A proline in one strand of the target sits among the side chains of both antibody chains, with a leucine nearby and charged loops around them. The target is the translation elongation factor EFTu/EF1A C-terminal domain-containing protein from Hymenobacter, and the binder is an antibody Fv. All structures and binding outcomes here are computed predictions, with no affinity measurements behind them.

Target sequence: MKNSETKRLELDFTCSLPEVRLRPGLRTSVWAEDAPEYCTPCEFQQVAGSSAPVRVKVVVLDPDDRITERYVHATFYFGHPGRIVGYGQLVALVGEED

Starting design: VH: QVQLQESGPGLVKPSETLSLTCTVSGGSITTSRYFWGWIRQPPGKGLEWIGSIYYKGFTLYNPSLKSRVTISVDTSKNQFSLKMNSMTAADTAVYYCARLVFLQATPKSPGVNFYIDYWGQGTLVTVSS VL: QSALTQPPSVSGAPGQRVAISCTGSSANIGGGYVVHWYQQLPRTAPKLLIYGNDERPSGVPDRFSGSQSGTSASLVITGLQPEDEADYFCQSFDFSLFAIVFGTGTKVTVL

Predicted complex (target, then binder):
């Protein structure tokens, strides 16, 4: 039985703030471009590569099960609405993690 | 009415690990939109958030404490727990468990936020040899 | 080095108005993170007093009110009562720390 309230997102990510060091354990907020009112906490788990876009895996709290397979290829923003840390295109949902 | 009750030792030796448990009654720990957290207050001083957990395992920790804190949940017992390693005298405090309401962003409040709607009664933890 | 700063104490006579400031920064209150307030009576756990800048939970008298402007918030108590003698803490979220942050606390004394 799938657990839909915690999602693992795989994205091609571009960091927008040069002072931010993109590393596993980085915590911030995330929202889909079309739904900024559903901003939610996330944590970067894996960061692969050195030049943008960087492949990342991010664990996201999704209590309303808003992030579904239909968001593959959609743009997600990371940070705070007044201070964007970066953005990424969703490559895949990797299934739910604890 | 939801009630939260801390349990665990009141005395911890320096360098040892604090282990506290919070038992939730009058409501379910598996309820959506709630985080379950720990806050501490040194005697006569202010409040410090330690960390919080969503029942599915998603955690948030105070970055100043993150390296020595683990929060976990046991949904079958309707409980959540705190472990804090390497205790020192500076960690002497009243420890509160809490239910936090997750406030998802809106156009009028664009950042994520949390408030505490229920507090446990608190348990004093003294770090002394 | 607190992210949110409050005056250490304020005082007033019964029936008077007192105000408690909570001063933050662009990383918290100024970034659109709402402020919550807690009342802590002597030798008790804190209790939610105001959430979302200005919302009162059921059971909180309307003589307590909150507001936010810029990087600061304010808690106002009108018609001050002896039972209002307590410590008051503001609380918000800081996006730089990615953490819940509390104010330094204010002791209200009723003269």
């Amino acid at each position: 039985m799938k657990n839909s309230e915690t999602k693992r997102l795989e994205l091609d990510f571009t960091c927008s703030l040069p002072e931010v060091r993109l590393r596993p354990g980085l915590r911030t907020s995330v929202w889909a471009e079309d739904a900024p009112e559903y901003c939610t906490p996330c944590e970067f788990q894996q960061v692969a590569g050195s030049s943008a876009p960087v492949r990342v895996k991010v664990v996201v709290l999704d209590p309303d099960d808003r992030i579904t397979e239909r968001y593959v290829h959609a743009t997600f923003y990371f940070g705070h609405p007044g201070r964007i840390v970066g953005y990424g295109q969703l490559v895949a949902l990797v299934g739910e993690e604890d | 009415q939801v009630q939260l009750q801390e349990s665990g030792p009141g005395l911890v030796k320096p360098s040892e690990t604090l282990s506290l448990t919070c038992t939730v009654s009058g409501g379910s720990i598996t309820t959506s939109r709630y985080f379950w957290g720990w806050i501490r207050q040194p005697p006569g001083k202010g409040l410090e958030w330690i960390g919080s957990i969503y029942y599915k395992g998603f955690t948030l920790y105070n970055p100043s404490l993150k390296s020595r804190v683990t929060i976990s949940v046991d949904t079958s017992k309707n409980q959540f727990s705190l472990k804090m390693n390497s205790m020192t005298a500076a960690d002497t405090a009243v420890y509160y468990c809490a239910r936090l309401v997750f406030l998802q962003a809106t156009p009028k409040s664009p950042g994520v936020n949390f408030y505490i709607d229920y507090w446990g009664q608190g348990t004093l933890v003294t770090v002394s040899s | 080095q607190s992210a949110l700063t409050q005056p250490p104490s304020v005082s007033g006579a019964p029936g008077q108005r007192v105000a408690i400031s909570c001063t933050g920064s662009s990383a918290n209150i100024g970034g659109g993170y709402v402020v919550h307030w807690y009342q802590q009576l002597p030798r008790t756990a804190p209790k939610l007093l105001i959430y979302g800048n200005d919302e009162r939970p059921s059971g909180v008298p309307d003589r307590f009110s909150g507001s936010q402007s810029g990087t600061s918030a304010s808690l106002v108590i009108t018609g001050l009562q002896p039972e209002d003698e307590a410590d008051y803490f503001c609380q918000s979220f800081d996006f730089s720390l990615f953490a819940i942050v509390f104010g330094t606390g204010t002791k209200v004394t009723v003269l």

Numbering runs sequentially along each chain rather than by an antibody scheme, and binder residues are labelled heavy or light. At the start, the proline, target Pro41, meets heavy Phe58, Phe102 and Val112 and light Phe98. The leucine is target Leu61.

## Design 1: heavy 111 and light 98

For this binder, heavy Gly111Asp with light Phe98Ile is predicted to hinder binding severely. In the incumbent, the best design so far, heavy Gly111 in CDR-H3 grazes target His80, while light Phe98 in CDR-L3 lies against target Arg27, Thr28 and Pro41. The variant cannot be placed reliably on the target. Isoleucine may cover that strand poorly, or aspartate may disturb the heavy loop; the pair does not separate these possibilities.

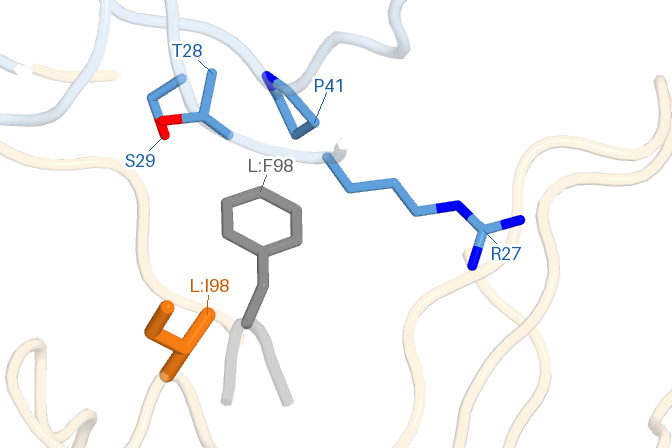
Light Phe98Ile beside target Arg27, Thr28, Ser29 and Pro41, with the old side chain gray, the new one orange and target residues blue. Only one of the repeated predictions is pictured each time, with dashes for its possible hydrogen bonds; only those that persist from model to model count as bonds in the text.

## Design 2: heavy 58

With heavy Phe58Arg, the modelled binder appears to bind the target far less tightly. The original CDR-H2 ring rests on target Pro41, Cys42 and Val59, and no dependable pose emerges with arginine. A charged group is probably a poor match for this nonpolar patch.

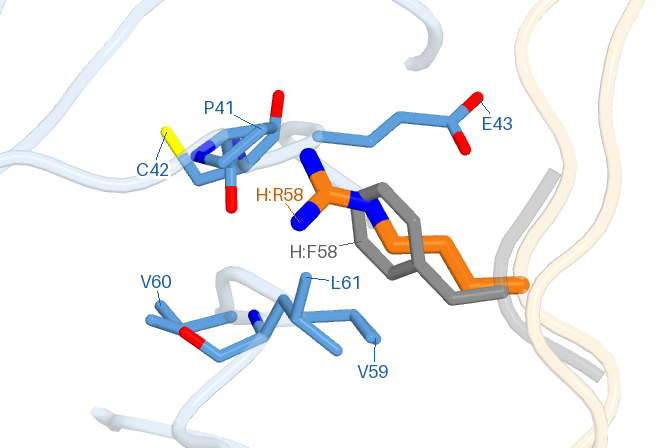
Heavy Phe58Arg, overlaid on the earlier design's pose, near target Pro41, Cys42, Val59 and Leu61.

## Design 3: heavy 102

Against the incumbent, the heavy Phe102Met variant wins on predicted affinity and is carried forward. This CDR-H3 position keeps target Pro41 and Leu61 but gives up Thr40. Along the loop, heavy Pro110 gains target His80, while heavy Gln104 loses its packing and hydrogen bond with target Tyr38, and heavy Ala105 leaves target Cys39. Flexible, nonpolar methionine may let the loop settle differently, but the contacts alone do not explain the gain.

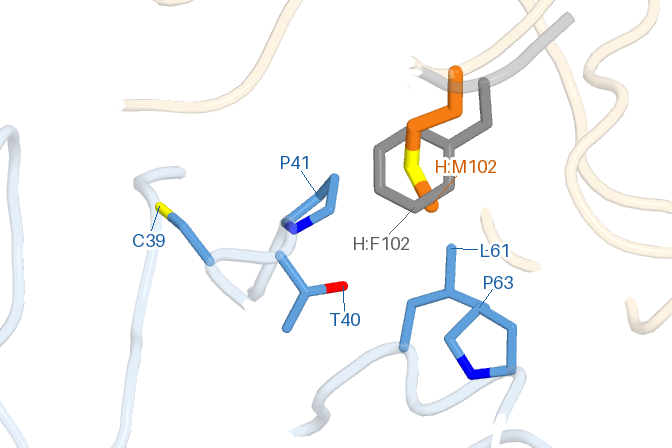
Heavy Phe102Met among target Cys39, Thr40, Pro41, Leu61 and Pro63.

## Design 4: heavy 107

Heavy Pro107Thr is predicted to hinder binding, so the incumbent stays. Neither residue makes a lasting contact with the target from this part of CDR-H3. The cost may be indirect, since proline restricts the backbone and could help hold the loop's shape.

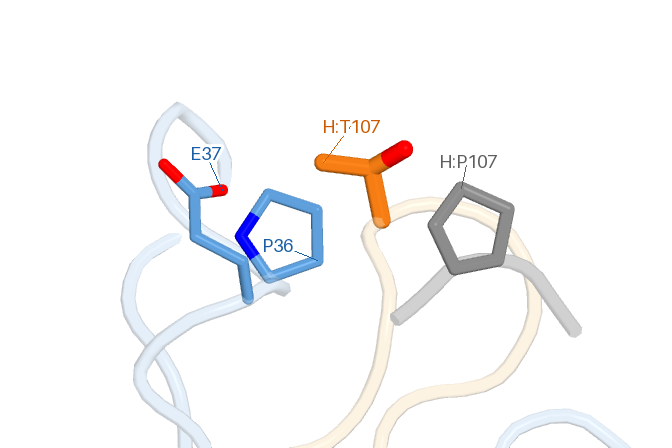
Heavy Pro107Thr with target Pro36 and Glu37.

## Design 5: heavy 60 and 114

With heavy Leu60Tyr and heavy Phe114Met, the binder is expected to hold the target much less tightly. Heavy Leu60 in CDR-H2 sits against target Pro41, which heavy Phe114 in CDR-H3 only brushes. The variant has no trustworthy bound arrangement. Tyrosine might crowd the proline, or methionine might weaken support for CDR-H3, and neither can be blamed alone.

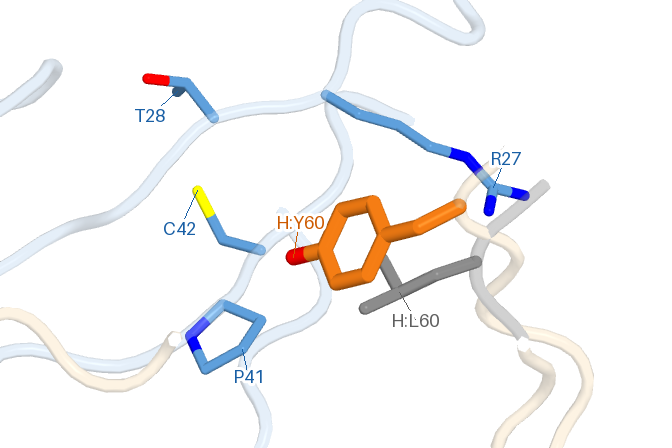
Heavy Leu60Tyr near target Arg27, Thr28, Pro41 and Cys42.

## Design 6: heavy 31 and light 31

The variant with heavy Thr31Ser and light Gly31Ala loses to the incumbent on computed affinity. Heavy position 31, in CDR-H1, has no persistent target contact before or after. Light position 31, in CDR-L1, keeps its backbone hydrogen bond to target His80. These unchanged contacts leave the loss unexplained.

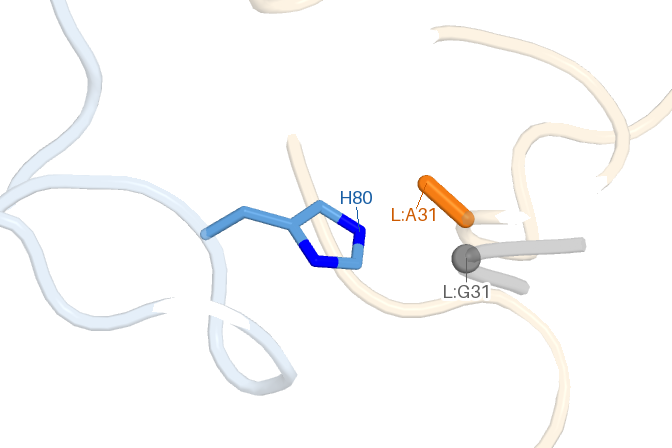
Light Gly31Ala beside target His80.

## Design 7: heavy 111

For this binder, heavy Gly111Leu hinders predicted binding. Glycine skims target Cys39, His80 and Pro81, whereas leucine presses directly on His80. Heavy Pro110 exchanges target His80 and Pro81 for Glu37, and heavy Val112 loses target Cys39. The added bulk seems to displace its neighbours, at a cost that a new hydrogen bond from heavy Gln104 to target Asp64 does not repay.

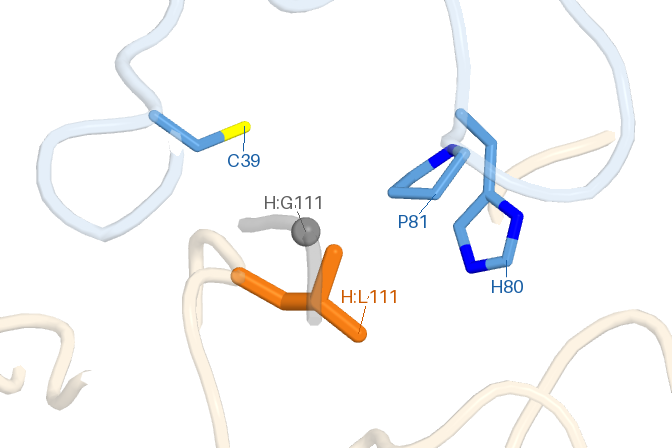
Heavy Gly111Leu with target Cys39, His80 and Pro81.

## Design 8: heavy 58

With heavy Phe58Tyr, the modelled binder appears to bind far less tightly. Tyrosine adds only a hydroxyl to the ring covering target Pro41, Cys42 and Val59, yet the complex no longer takes a reliable pose. Together with the arginine result, this suggests a snug, nonpolar site with little room for a polar tip.

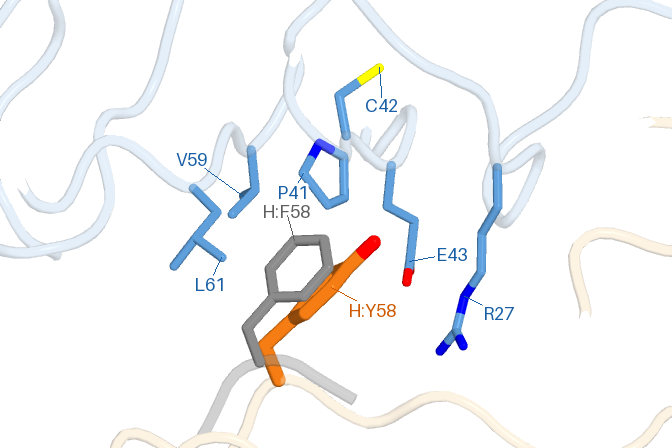
Heavy Phe58Tyr near target Pro41, Cys42, Glu43, Val59 and Leu61.

## Design 9: heavy 112

Against the incumbent, the heavy Val112Phe variant loses on predicted affinity. The ring keeps this CDR-H3 position on target Cys39, Thr40 and Pro41 and also reaches Ser29, while heavy Gln104 regains target Tyr38. However, light Phe98 loses target Ser29, and heavy Pro110 loses target His80. The larger side chain may simply take surface that a neighbour already covers.

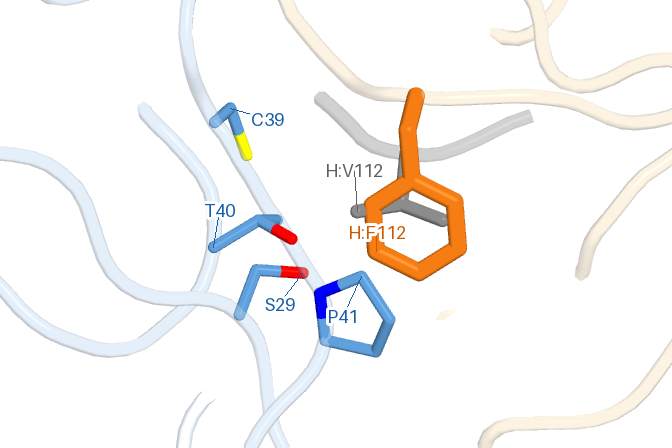
Heavy Val112Phe against target Ser29, Cys39, Thr40 and Pro41.

## Design 10: heavy 104

Heavy Gln104Lys is predicted to help binding, and it joins heavy Met102 in the new incumbent. Glutamine in this CDR-H3 position makes only glancing contact with target Glu37 and Tyr38. Lysine lies along both and hydrogen-bonds to Tyr38. Heavy Ser32 also gains a hydrogen bond to the backbone of target Pro63, and heavy Arg33 packs against that proline. A long, positive side chain plausibly suits an aromatic residue beside an acidic one, although no salt bridge is seen there.

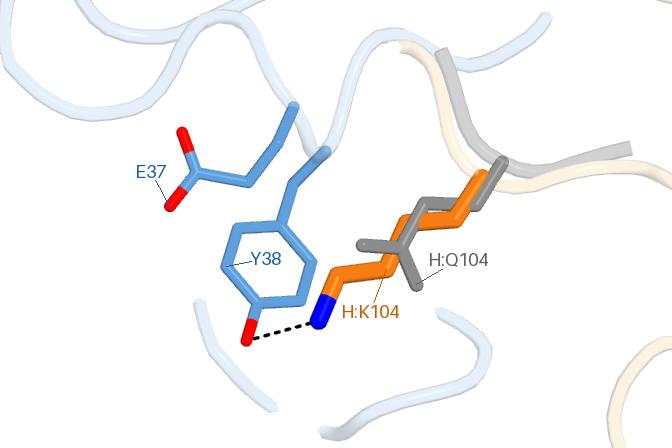
Heavy Gln104Lys beside target Glu37 and Tyr38.

## Design 11: heavy 35 and 58

With heavy Phe35Pro and heavy Phe58Val, the binder is predicted to bind much less tightly. Heavy Phe35 in CDR-H1 touches target Leu61, and heavy Phe58 now spans target Pro41, Cys42, Val59 and Leu61. Without these rings, the binder's placement is uncertain. Valine may be too short to cover the patch, and proline may distort the backbone, but their effects are not separated.

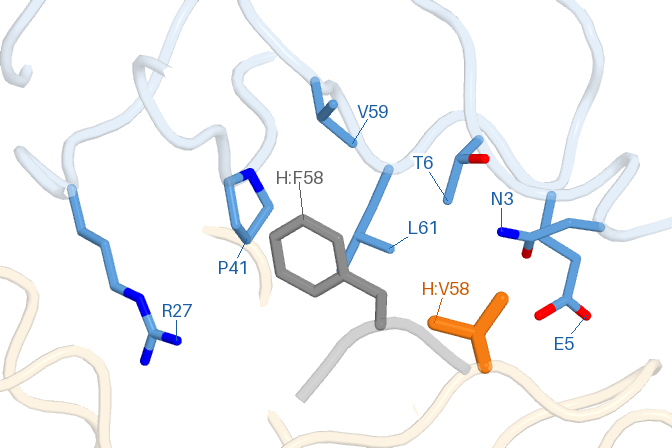
Heavy Phe58Val with target residues including Thr6, Pro41, Val59 and Leu61.

## Design 12: heavy 102 and light 33

The variant with heavy Met102Gln and light Tyr33Ser loses heavily to the incumbent on computed affinity. Methionine nestles against target Pro41, Leu61 and Pro63, whereas glutamine only skims Cys39, Thr40, Pro41 and Leu61. In CDR-L1, serine hardly reaches target His80, on which tyrosine rests. Heavy Ser32 also loses its bond to target Pro63, and heavy Leu60 leaves target Pro41. Both substitutions trade packing surface for polarity, so either could contribute.

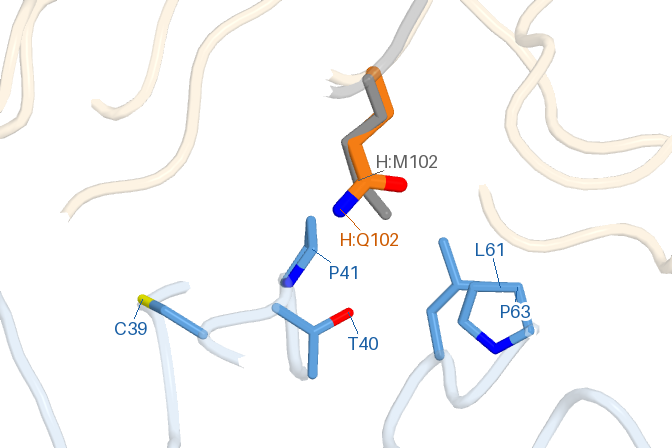
Heavy Met102Gln among target Cys39, Thr40, Pro41, Leu61 and Pro63.

## Design 13: heavy 104

For this binder, heavy Lys104Gly is expected to hinder binding greatly. Glycine retains none of lysine's steady contact with target Glu37 and Tyr38. The bond from heavy Ser32 to target Pro63 disappears too, as does the contact of heavy Leu60 with target Pro41. This supports a role for lysine as an anchor, though glycine may also loosen the loop.

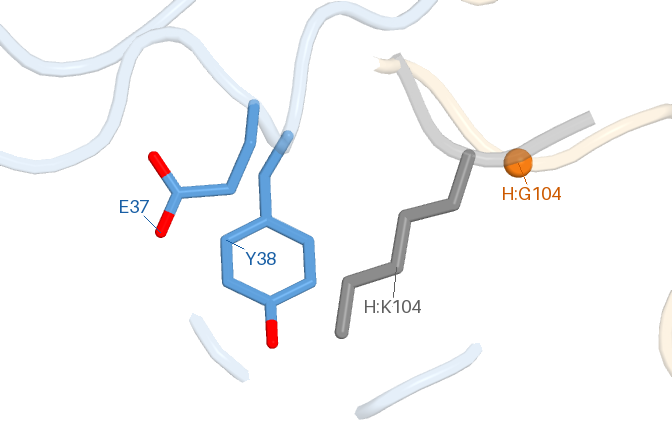
Heavy Lys104Gly beside target Glu37 and Tyr38.

## Design 14: heavy 54

With heavy Tyr54Lys, the modelled binder appears to bind the target far less tightly. This CDR-H2 tyrosine hydrogen-bonds to target Glu5 and lies against both Glu5 and Leu61. The lysine variant yields no convincing pose. A positive charge could complement the glutamate, but it probably cannot replace the ring's broad contact with the leucine.

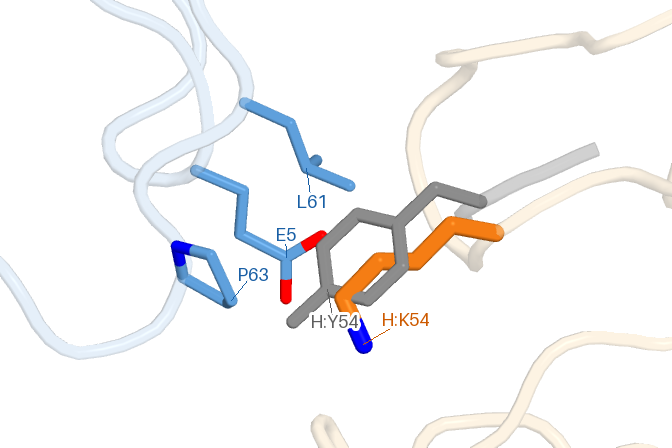
Heavy Tyr54Lys near target Glu5, Leu61 and Pro63.

## Design 15: heavy 55 and 102

Against the incumbent, the variant with heavy Tyr55Arg and heavy Met102Phe wins on predicted affinity, and both substitutions are kept. In CDR-H2, arginine turns a hydrogen bond with target Glu5 into a salt bridge while still packing there. The restored phenylalanine holds target Pro41, Leu61 and Pro63 and adds Thr40.

The neighbours adjust as well. Heavy Tyr54 gains target Pro63 but loses its hydrogen bond to target Glu5, which now bonds to the backbone of heavy Lys56. Heavy Phe58 exchanges target Cys42 and Val59 for Thr6. Charge pairing is a plausible source of the gain, given the earlier preference for methionine, but the surroundings have since changed and neither substitution is tested alone here.

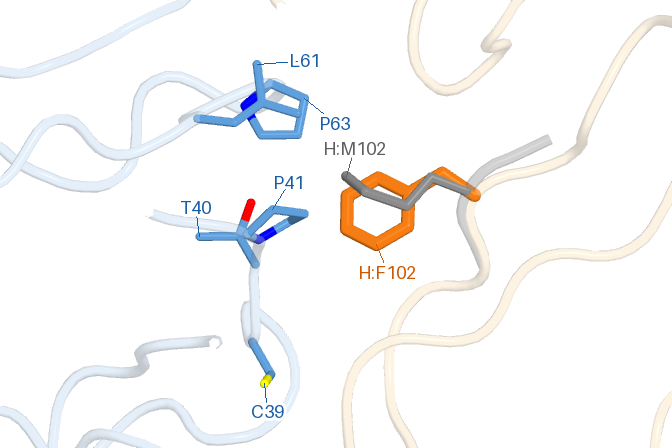
Heavy Met102Phe among target Cys39, Thr40, Pro41, Leu61 and Pro63.

## Design 16: heavy 54

Heavy Tyr54Arg is predicted to hinder binding and is not kept. Arginine forms a salt bridge with target Glu5 but abandons tyrosine's contacts with target Leu61 and Pro63. Heavy Arg33 and Phe102 also lose target Pro63, and heavy Lys56 loses its bond to target Glu5. As with lysine, charge seems a poor exchange for the ring.

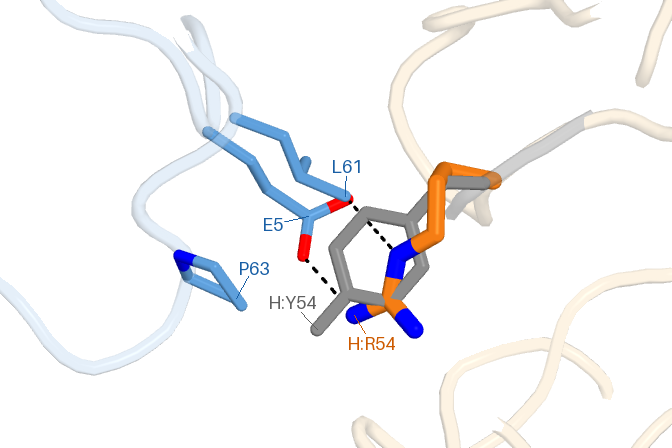
Heavy Tyr54Arg near target Glu5, Leu61 and Pro63.

## The resulting binder

Design 15 is the best overall, with predicted binding far better than the start. It differs only by heavy Tyr55Arg and heavy Gln104Lys, since heavy position 102 has returned to phenylalanine.

Final design: VH: QVQLQESGPGLVKPSETLSLTCTVSGGSITTSRYFWGWIRQPPGKGLEWIGSIYRKGFTLYNPSLKSRVTISVDTSKNQFSLKMNSMTAADTAVYYCARLVFLKATPKSPGVNFYIDYWGQGTLVTVSS VL: QSALTQPPSVSGAPGQRVAISCTGSSANIGGGYVVHWYQQLPRTAPKLLIYGNDERPSGVPDRFSGSQSGTSASLVITGLQPEDEADYFCQSFDFSLFAIVFGTGTKVTVL

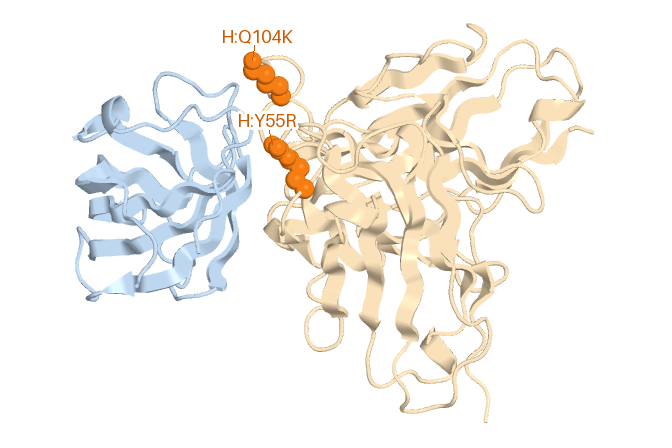
The whole final complex, with the target pale blue, the binder pale orange and the side chains that differ from the start as orange spheres.

The predictions favor a nonpolar core over target Pro41 and Leu61: phenylalanine at heavy 58, tyrosine at heavy 54, phenylalanine or methionine at heavy 102, and compact valine at heavy 112. At the acidic edges they favor long, positive side chains, with heavy Lys104 along target Glu37 and Tyr38 and, on less direct evidence, heavy Arg55 paired with target Glu5. Heavy Phe35 and Leu60 and light Tyr33 and Phe98 also line the interface and seem worth keeping, though each is changed only alongside another substitution.

The predictions disfavor polar groups at heavy 58, positive charge in place of the ring at heavy 54, extra bulk at heavy 111 or 112, and threonine in place of heavy Pro107. On this target, a new salt bridge or a larger side chain is expected to pay only when the packing around it largely survives.